# Mutating a nanobody against a Nocardia Roadblock/LAMTOR2 protein

The target was a Roadblock/LAMTOR2 domain-containing protein from Nocardia, possibly just one domain of it.

Target sequence: MVAWRETASDLAQSDLDGLLDEALTVAEQRLTEHGQLVPFGLVVDRKGTTQLITAEAAGATQSLALGTAAIGAMRSRIRAAALVVDVRLPDTGGDGVEVFLEHAEGIALTVLEPYRLEGENLSVSPLEASTAQRRIWR

Starting nanobody, numbered sequentially rather than by an antibody scheme: QVQLQESGGGLVQAGGSLRLSCAASGNISSIHFRGWYRQAPGKEREFVAGIRGDITSYADSVKGRFTISRDNAKNTVYLQMNSLKPEDTAVYYCAAYLRFGLDAYWGQGTQVTVSS

Predicted complex (target, then binder):
Amino acid sequence: MVAWRETASDLAQSDLDGLLDEALTVAEQRLTEHGQLVPFGLVVDRKGTTQLITAEAAGATQSLALGTAAIGAMRSRIRAAALVVDVRLPDTGGDGVEVFLEHAEGIALTVLEPYRLEGENLSVSPLEASTAQRRIWR
Amino acid sequence: QVQLQESGGGLVQAGGSLRLSCAASGNISSIHFRGWYRQAPGKEREFVAGIRGDITSYADSVKGRFTISRDNAKNTVYLQMNSLKPEDTAVYYCAAYLRFGLDAYWGQGTQVTVSS
């Protein structure tokens, strides 16, 4: 993971750090307030403004596909994007917030925040990050 | 780089209380998650408590007895340990995780000893 920071511009690093922070804040709020995480997206436009993208459809797979398509249609007007979904963690039997992040400079990352939700009490573990295949700027 | 300095460990009677502190310096803005871990002799290091923003997380063995908190102005996290038991005896380590980093940064550890 450190390797992408060595070649990324300061702007790309700032954009991805900010997107991750905002994505997790929104996801954690939805989990504590509603007991579930409805998929959503975030984009950073060419002026640096972050906007929430609605990605809700009939199911989680369709919601992710809707969000990817909506963001892809905007790719010329944005410079960074995130897609946020709830995932099962089969190795632990638990859950996680999965954040896909992509920057127009060619960086794609997946970040996982393992979580446990007991009633309204949310607990989280340290993030797990990896490189990912590009979906938006191919 | 992030540097972490623990303080507040010591010897205490069972049922007593201690407050641990962990001051962070260096690249503070990159820290995403801070936590406390502990290691008793002959055992593996285990998670105790963690904090990310306003979200606090606890191991089941310490829930209701330990409280993690932070003071952002001092770049410090605290572990308030109440109702201490002999099985809480361990070296307590502060850890800081970055958003995209592979490994945590660790403090030197502080000994907590709870006598019967």

Every structure and binding outcome here came from computational prediction, and none was measured.

## 1. Tyr58 to Glu

Introduced into the starting design, the first reference, Tyr58 to Glu produced a predicted loss in binding. This CDR2 tyrosine had only grazed the target's Arg116, and glutamate made no stable contact. An acid near an arginine might have looked promising, but no salt bridge formed. So marginal a contact did not readily explain the loss, and the reference kept Tyr58.

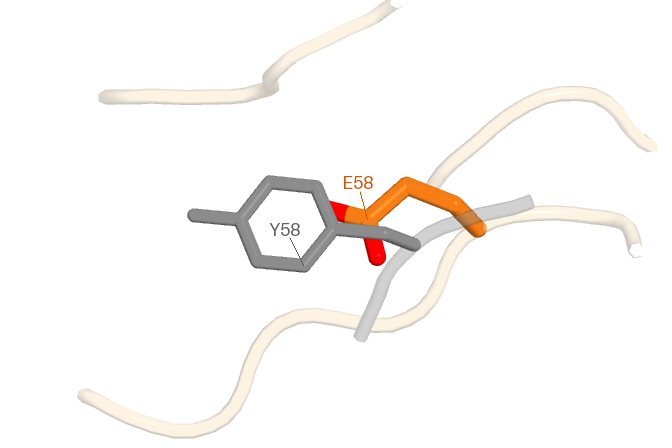
Tyr58 to Glu, with the old side chain gray and the new one orange; target residues, blue in the close-ups, are too distant to be drawn here. Only one of the repeated predictions is pictured each time, with dashes for its possible hydrogen bonds; the text follows the consensus of the predictions, so the two can differ.

## 2. Phe100 to Glu

Phe100 to Glu, applied to the reference, yielded a far looser binder in the prediction. The CDR3 phenylalanine had nestled between the target's helices (Trp4, Arg5, Asp17, Leu20) and strands (Leu101, Leu109, Val111, Ala129). With glutamate, the nanobody could not be placed reliably. The site was largely hydrophobic, so losing the ring and burying a charge were probably both costly. Phe100 stayed.

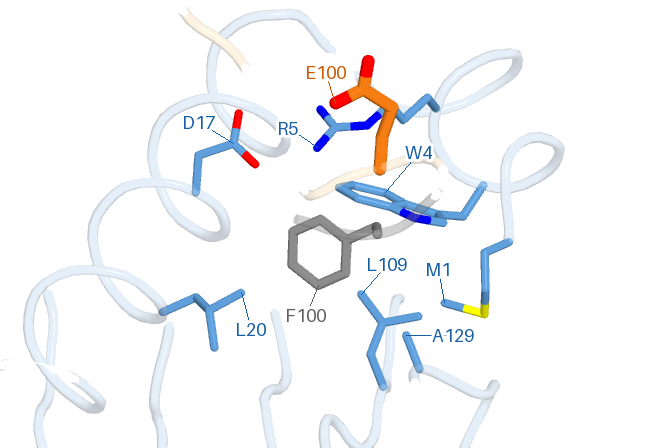
Phe100 to Glu, overlaid on the earlier design's pose, with target residues including Trp4, Arg5, Leu20 and Leu109.

## 3. Tyr97 to Trp and Phe100 to Arg

Tyr97 to Trp with Phe100 to Arg likely made the nanobody a far looser binder than the reference. Tyr97, also in CDR3, had rested against the target's Pro126, but the mutant had no dependable binding mode from which to read new contacts. The two effects could not be separated, although the Glu100 result cast suspicion on another charge in the hydrophobic pocket. Neither mutation was kept.

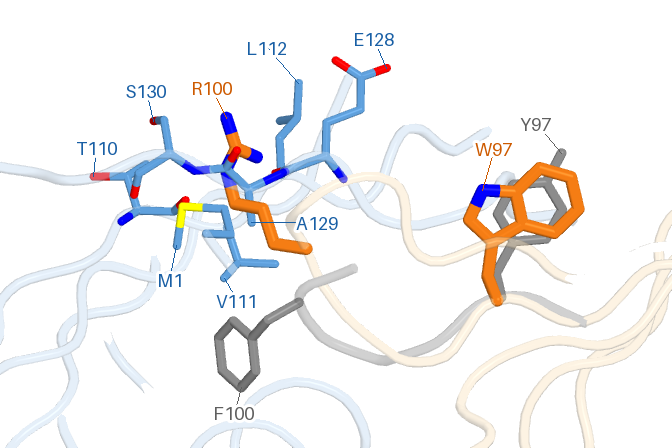
Tyr97 to Trp and Phe100 to Arg, overlaid on the earlier design's pose, with target residues including Val111, Leu112, Glu128 and Ala129.

## 4. Ser57 to Ala

Ser57 to Ala produced a large loss in predicted binding. In CDR2, the serine had lain against the target's Ser123 and hydrogen-bonded to the backbone of Val124. The alanine mutant's position on the target was uncertain. Since alanine is simply serine without its hydroxyl, that group probably helped anchor the loop to the target strand. The reference retained Ser57.

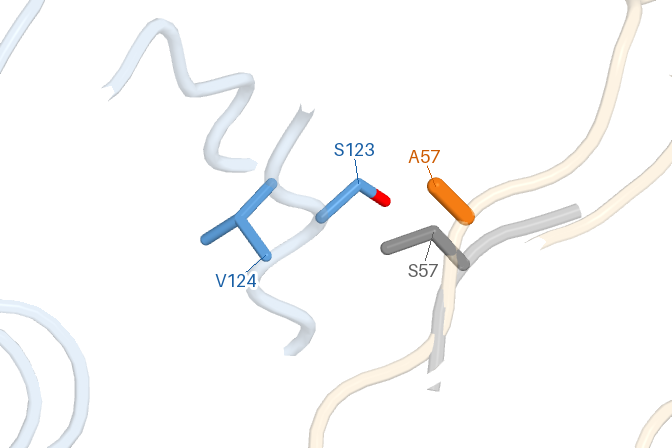
Ser57 to Ala beside the target's Ser123 and Val124.

## 5. His32 to Asn

His32 to Asn yielded a binder predicted to be tighter. Both side chains at this CDR1 position touched Leu127, in a target loop, so the contacts did not account for the gain. The smaller amide may simply have fitted more comfortably than the ring. This mutant became the reference.

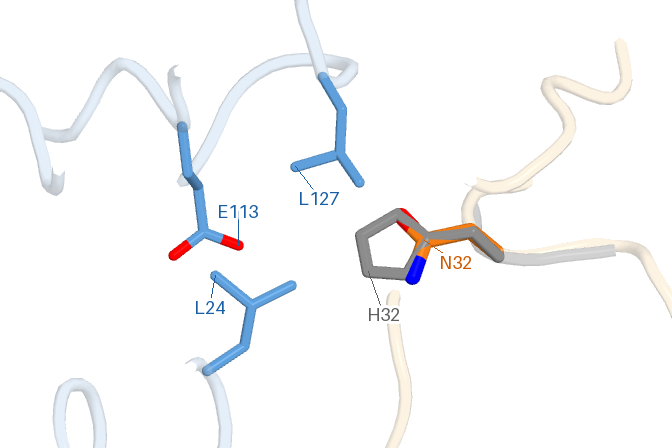
His32 to Asn with the target's Leu24, Glu113 and Leu127.

## 6. Gly53 to Lys and Gly101 to Glu

Gly53 to Lys together with Gly101 to Glu likely made the nanobody a tighter binder. In CDR2, Gly53 had made no lasting contact, whereas lysine hydrogen-bonded to Thr25 on a target helix. In CDR3, Gly101 had only brushed the target's Leu127, whereas glutamate lay against Val2 near the target's N-terminus.

Each new side chain reached a surface that glycine could not, so either or both might have contributed. The pair was carried into the new reference.

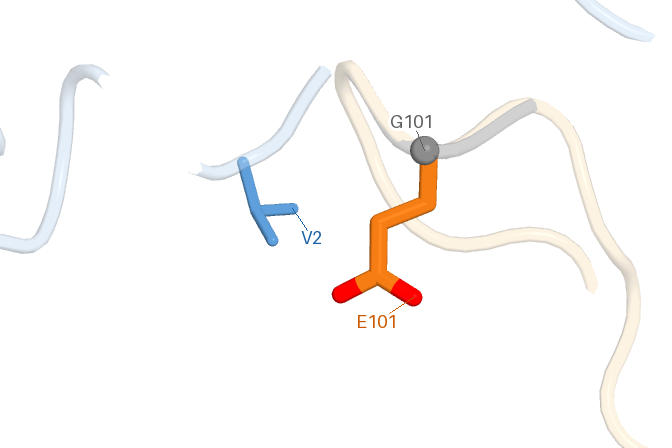
Gly101 to Glu next to the target's Val2.

## 7. Leu102 to Asn

Introduced into that reference, Leu102 to Asn produced a predicted gain in binding. The CDR3 leucine had leaned on the target's Glu128. Asparagine instead sat against Ala129 and hydrogen-bonded to its backbone. An amide can pair with the exposed backbone of a strand in a way leucine cannot, which plausibly explained the gain. Asn102 joined the reference.

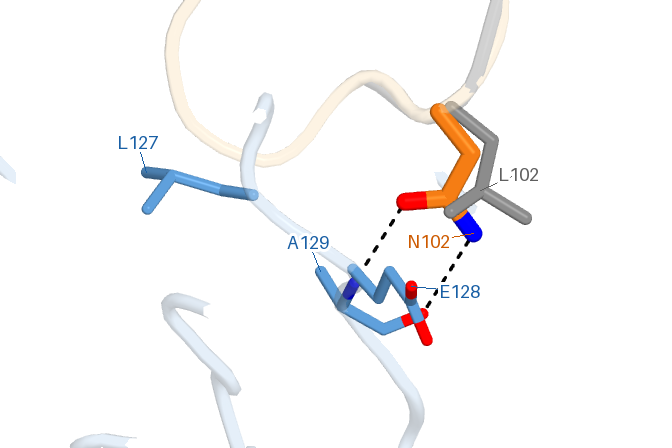
Leu102 to Asn alongside the target's Leu127, Glu128 and Ala129.

## 8. Arg52 to His

Arg52 to His yielded a binder predicted to be about equivalent to the reference. The CDR2 arginine had formed salt bridges with the target's Glu28 and Glu113 and touched Leu24 and Val124. Histidine gave up the salt bridges but hydrogen-bonded to Glu28 and still met Val124.

Elsewhere, the nanobody's Lys53 gained a hydrogen bond to the backbone of target Asp21, and its Arg99 gained a salt bridge with Asp17. These may have offset the losses. With no net benefit, Arg52 stayed.

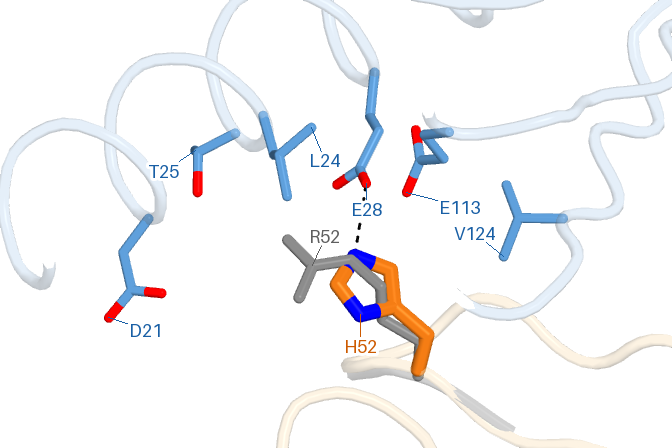
Arg52 to His among target residues including Leu24, Glu28, Glu113 and Val124.

## 9. Phe33 to Tyr and Tyr97 to Trp

Phe33 to Tyr with Tyr97 to Trp likely left binding neither tighter nor looser. In CDR1, tyrosine covered the target's Val124, Ser125 and Pro126 as phenylalanine had, and added a hydrogen bond to the Val124 backbone. Trp97 took over the contact with Pro126.

Both positions seemed to accept another aromatic ring, though opposing effects could have cancelled. This also pointed further toward Arg100 as the problem in mutant 3. The reference was unchanged.

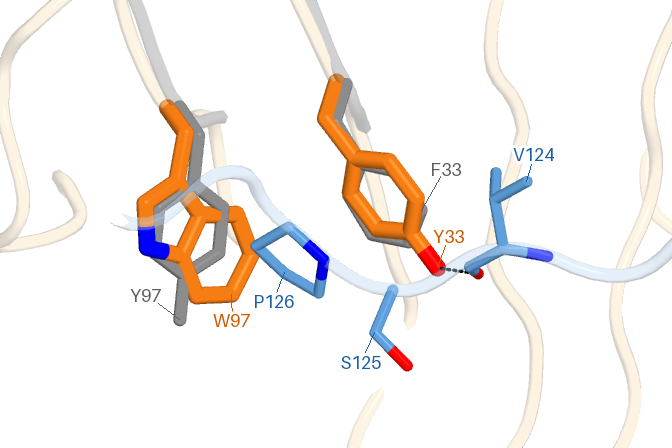
Phe33 to Tyr and Tyr97 to Trp by the target's Val124, Ser125 and Pro126.

## 10. Ser57 to Thr

Ser57 to Thr produced no net change in predicted binding. Threonine preserved both the contact with the target's Ser123 and the hydrogen bond to the Val124 backbone. Set beside the alanine result, this suggested that the hydroxyl mattered and that an extra methyl group was harmless. Ser57 remained in the reference.

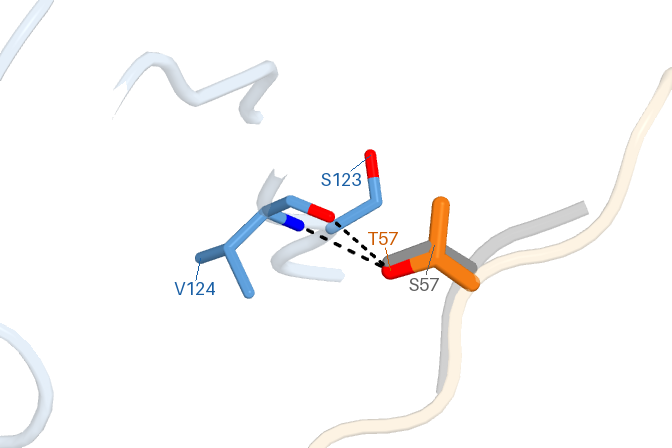
Ser57 to Thr beside the target's Ser123 and Val124.

## 11. Thr56 to Trp

Thr56 to Trp yielded a binder that was modelled as roughly equal to the reference. Both residues only skimmed the target's Leu122 and Ser123. This CDR2 side chain probably pointed mostly away from the interface, where a large ring had little to grip or clash with. The mutation was not kept.

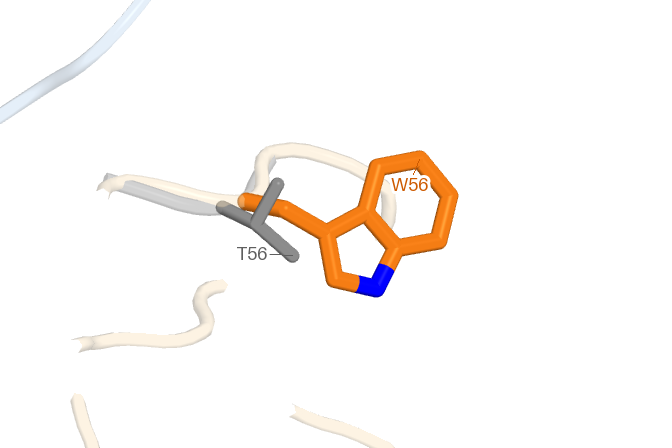
Thr56 to Trp, with no target residue near enough to be drawn.

## 12. Tyr97 to Trp and Phe100 to Asp

Tyr97 to Trp with Phe100 to Asp likely made the nanobody a far looser binder. Trp97 still rested on the target's Pro126. In the reference, Phe100 had been surrounded by the target's Trp4, Leu16, Leu20, Leu101, Leu109 and Val111. Aspartate exchanged that packing for a hydrogen bond to Trp4 and a salt bridge with Arg5. The nanobody's Arg99 also gained a salt bridge with target Asp17 while losing its packing against Asp21.

Because Trp97 had been tolerated in mutant 9, Asp100 was the likelier cause. New polar contacts apparently could not make up for an unfilled hydrophobic pocket. Both mutations were dropped.

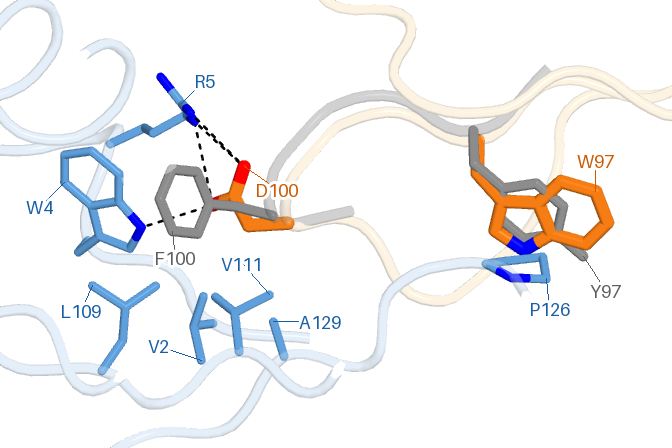
Tyr97 to Trp and Phe100 to Asp with target residues including Trp4, Arg5, Val111 and Pro126.

## 13. Phe33 to Gly

Phe33 to Gly produced a predicted loss in binding. Without the ring, the position no longer held the target's Val124, Ser125 and Pro126, and the nanobody's neighbouring Asn32 lost its contact with Leu127. The aromatic side chain probably both covered this stretch and steadied CDR1, consistent with the earlier tolerance of tyrosine. Phe33 was retained.

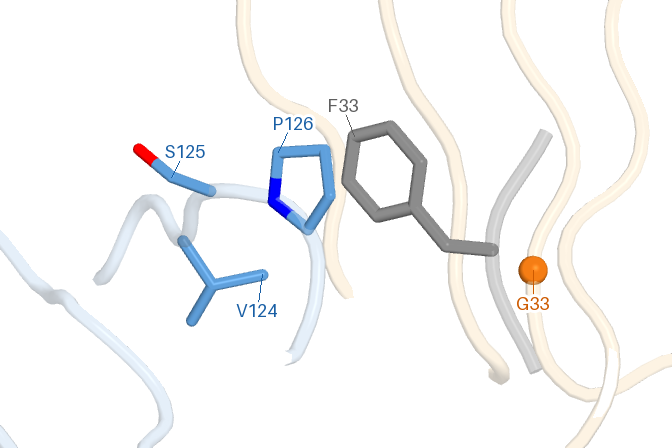
Phe33 to Gly near the target's Val124, Ser125 and Pro126.

## 14. Ser57 to Ile and Asn102 to Lys

Ser57 to Ile with Asn102 to Lys yielded a binder predicted to be far looser. Isoleucine still touched the target's Ser123 but lost the hydrogen bond to Val124. Lysine lost the hold on Ala129 and found no stable partner. The nanobody's Arg99 picked up a salt bridge with target Asp17, evidently too little to compensate.

The blame could not be divided, but the result agreed with earlier signs that backbone hydrogen bonds mattered at both positions. The reference stood.

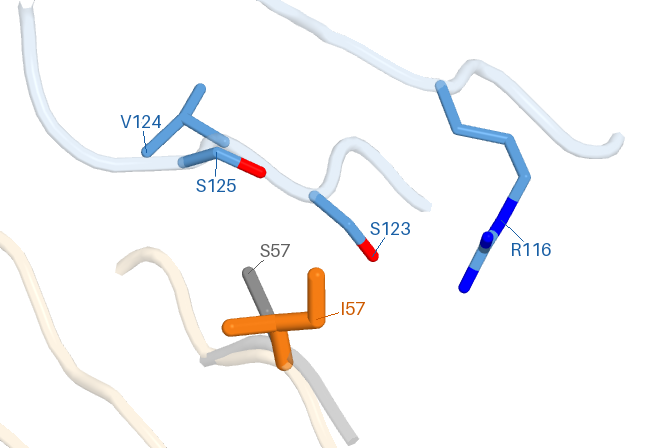
Ser57 to Ile with the target's Arg116, Ser123, Val124 and Ser125.

## 15. Lys53 to Arg and Thr56 to Gly

Lys53 to Arg with Thr56 to Gly likely made the nanobody neither tighter nor looser as a binder. Arginine replaced lysine's hydrogen bond to the target's Thr25 with packing against it, and formed a salt bridge with Glu28. Gly56 only grazed the target's Leu122. Either long basic residue seemed to suit this acidic helix, and position 56 again appeared permissive. Neither mutation was adopted.

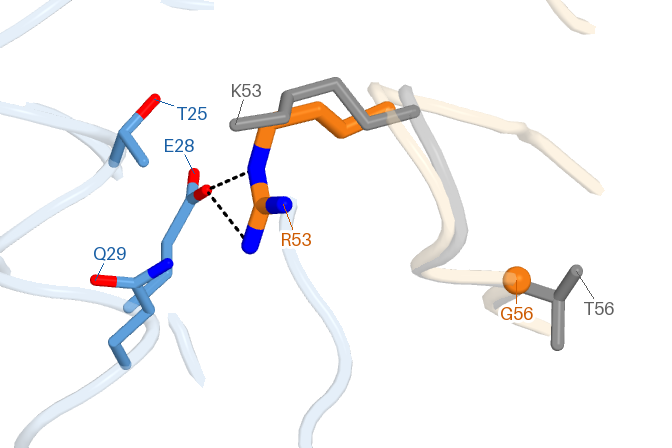
Lys53 to Arg and Thr56 to Gly with the target's Thr25, Glu28 and Gln29.

## The final design

The best design was mutant 7, which carried His32 to Asn, Gly53 to Lys, Gly101 to Glu and Leu102 to Asn. It was predicted to bind far better than the starting nanobody, with a confidently modelled interface.

Final sequence: QVQLQESGGGLVQAGGSLRLSCAASGNISSINFRGWYRQAPGKEREFVAGIRKDITSYADSVKGRFTISRDNAKNTVYLQMNSLKPEDTAVYYCAAYLRFENDAYWGQGTQVTVSS

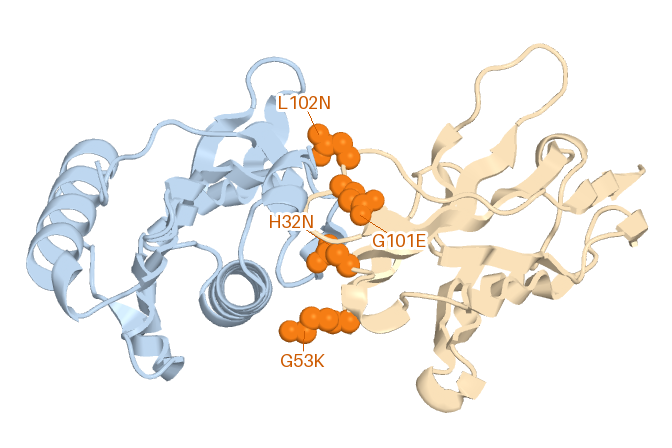
The final complex, with the target pale blue, the nanobody pale orange and side chains that differ from the start shown as orange spheres.

## What this target wants from a binder

Above all, the predictions favored Phe100 in the hydrophobic pocket lined by the target's Trp4, Leu16, Leu20, Leu101, Leu109 and Val111, although no other uncharged residue was tried there. They also favored hydrogen bonds to the target's strand backbone, from Ser or Thr at binder position 57 to Val124 and from Asn102 to Ala129. Aromatic rings at binder positions 33 and 97 suited the surface around Pro126, and Asn was preferred to His at 32.

Along the target's acidic helix, the models favored Lys or Arg at binder position 53, tested alongside Glu101 near target Val2, and accepted Arg or His at 52. The nanobody's Arg99, Ile55, Asp60 and Lys63 also made contacts but were never varied. Position 56 appeared to matter little.

The changes to avoid, by these predictions, were a charge at binder position 100, loss of the hydroxyl at 57, loss of the ring at 33 and Glu in place of Tyr58. An added salt bridge or hydrogen bond did not by itself ensure better predicted binding, especially when it came at the expense of hydrophobic packing.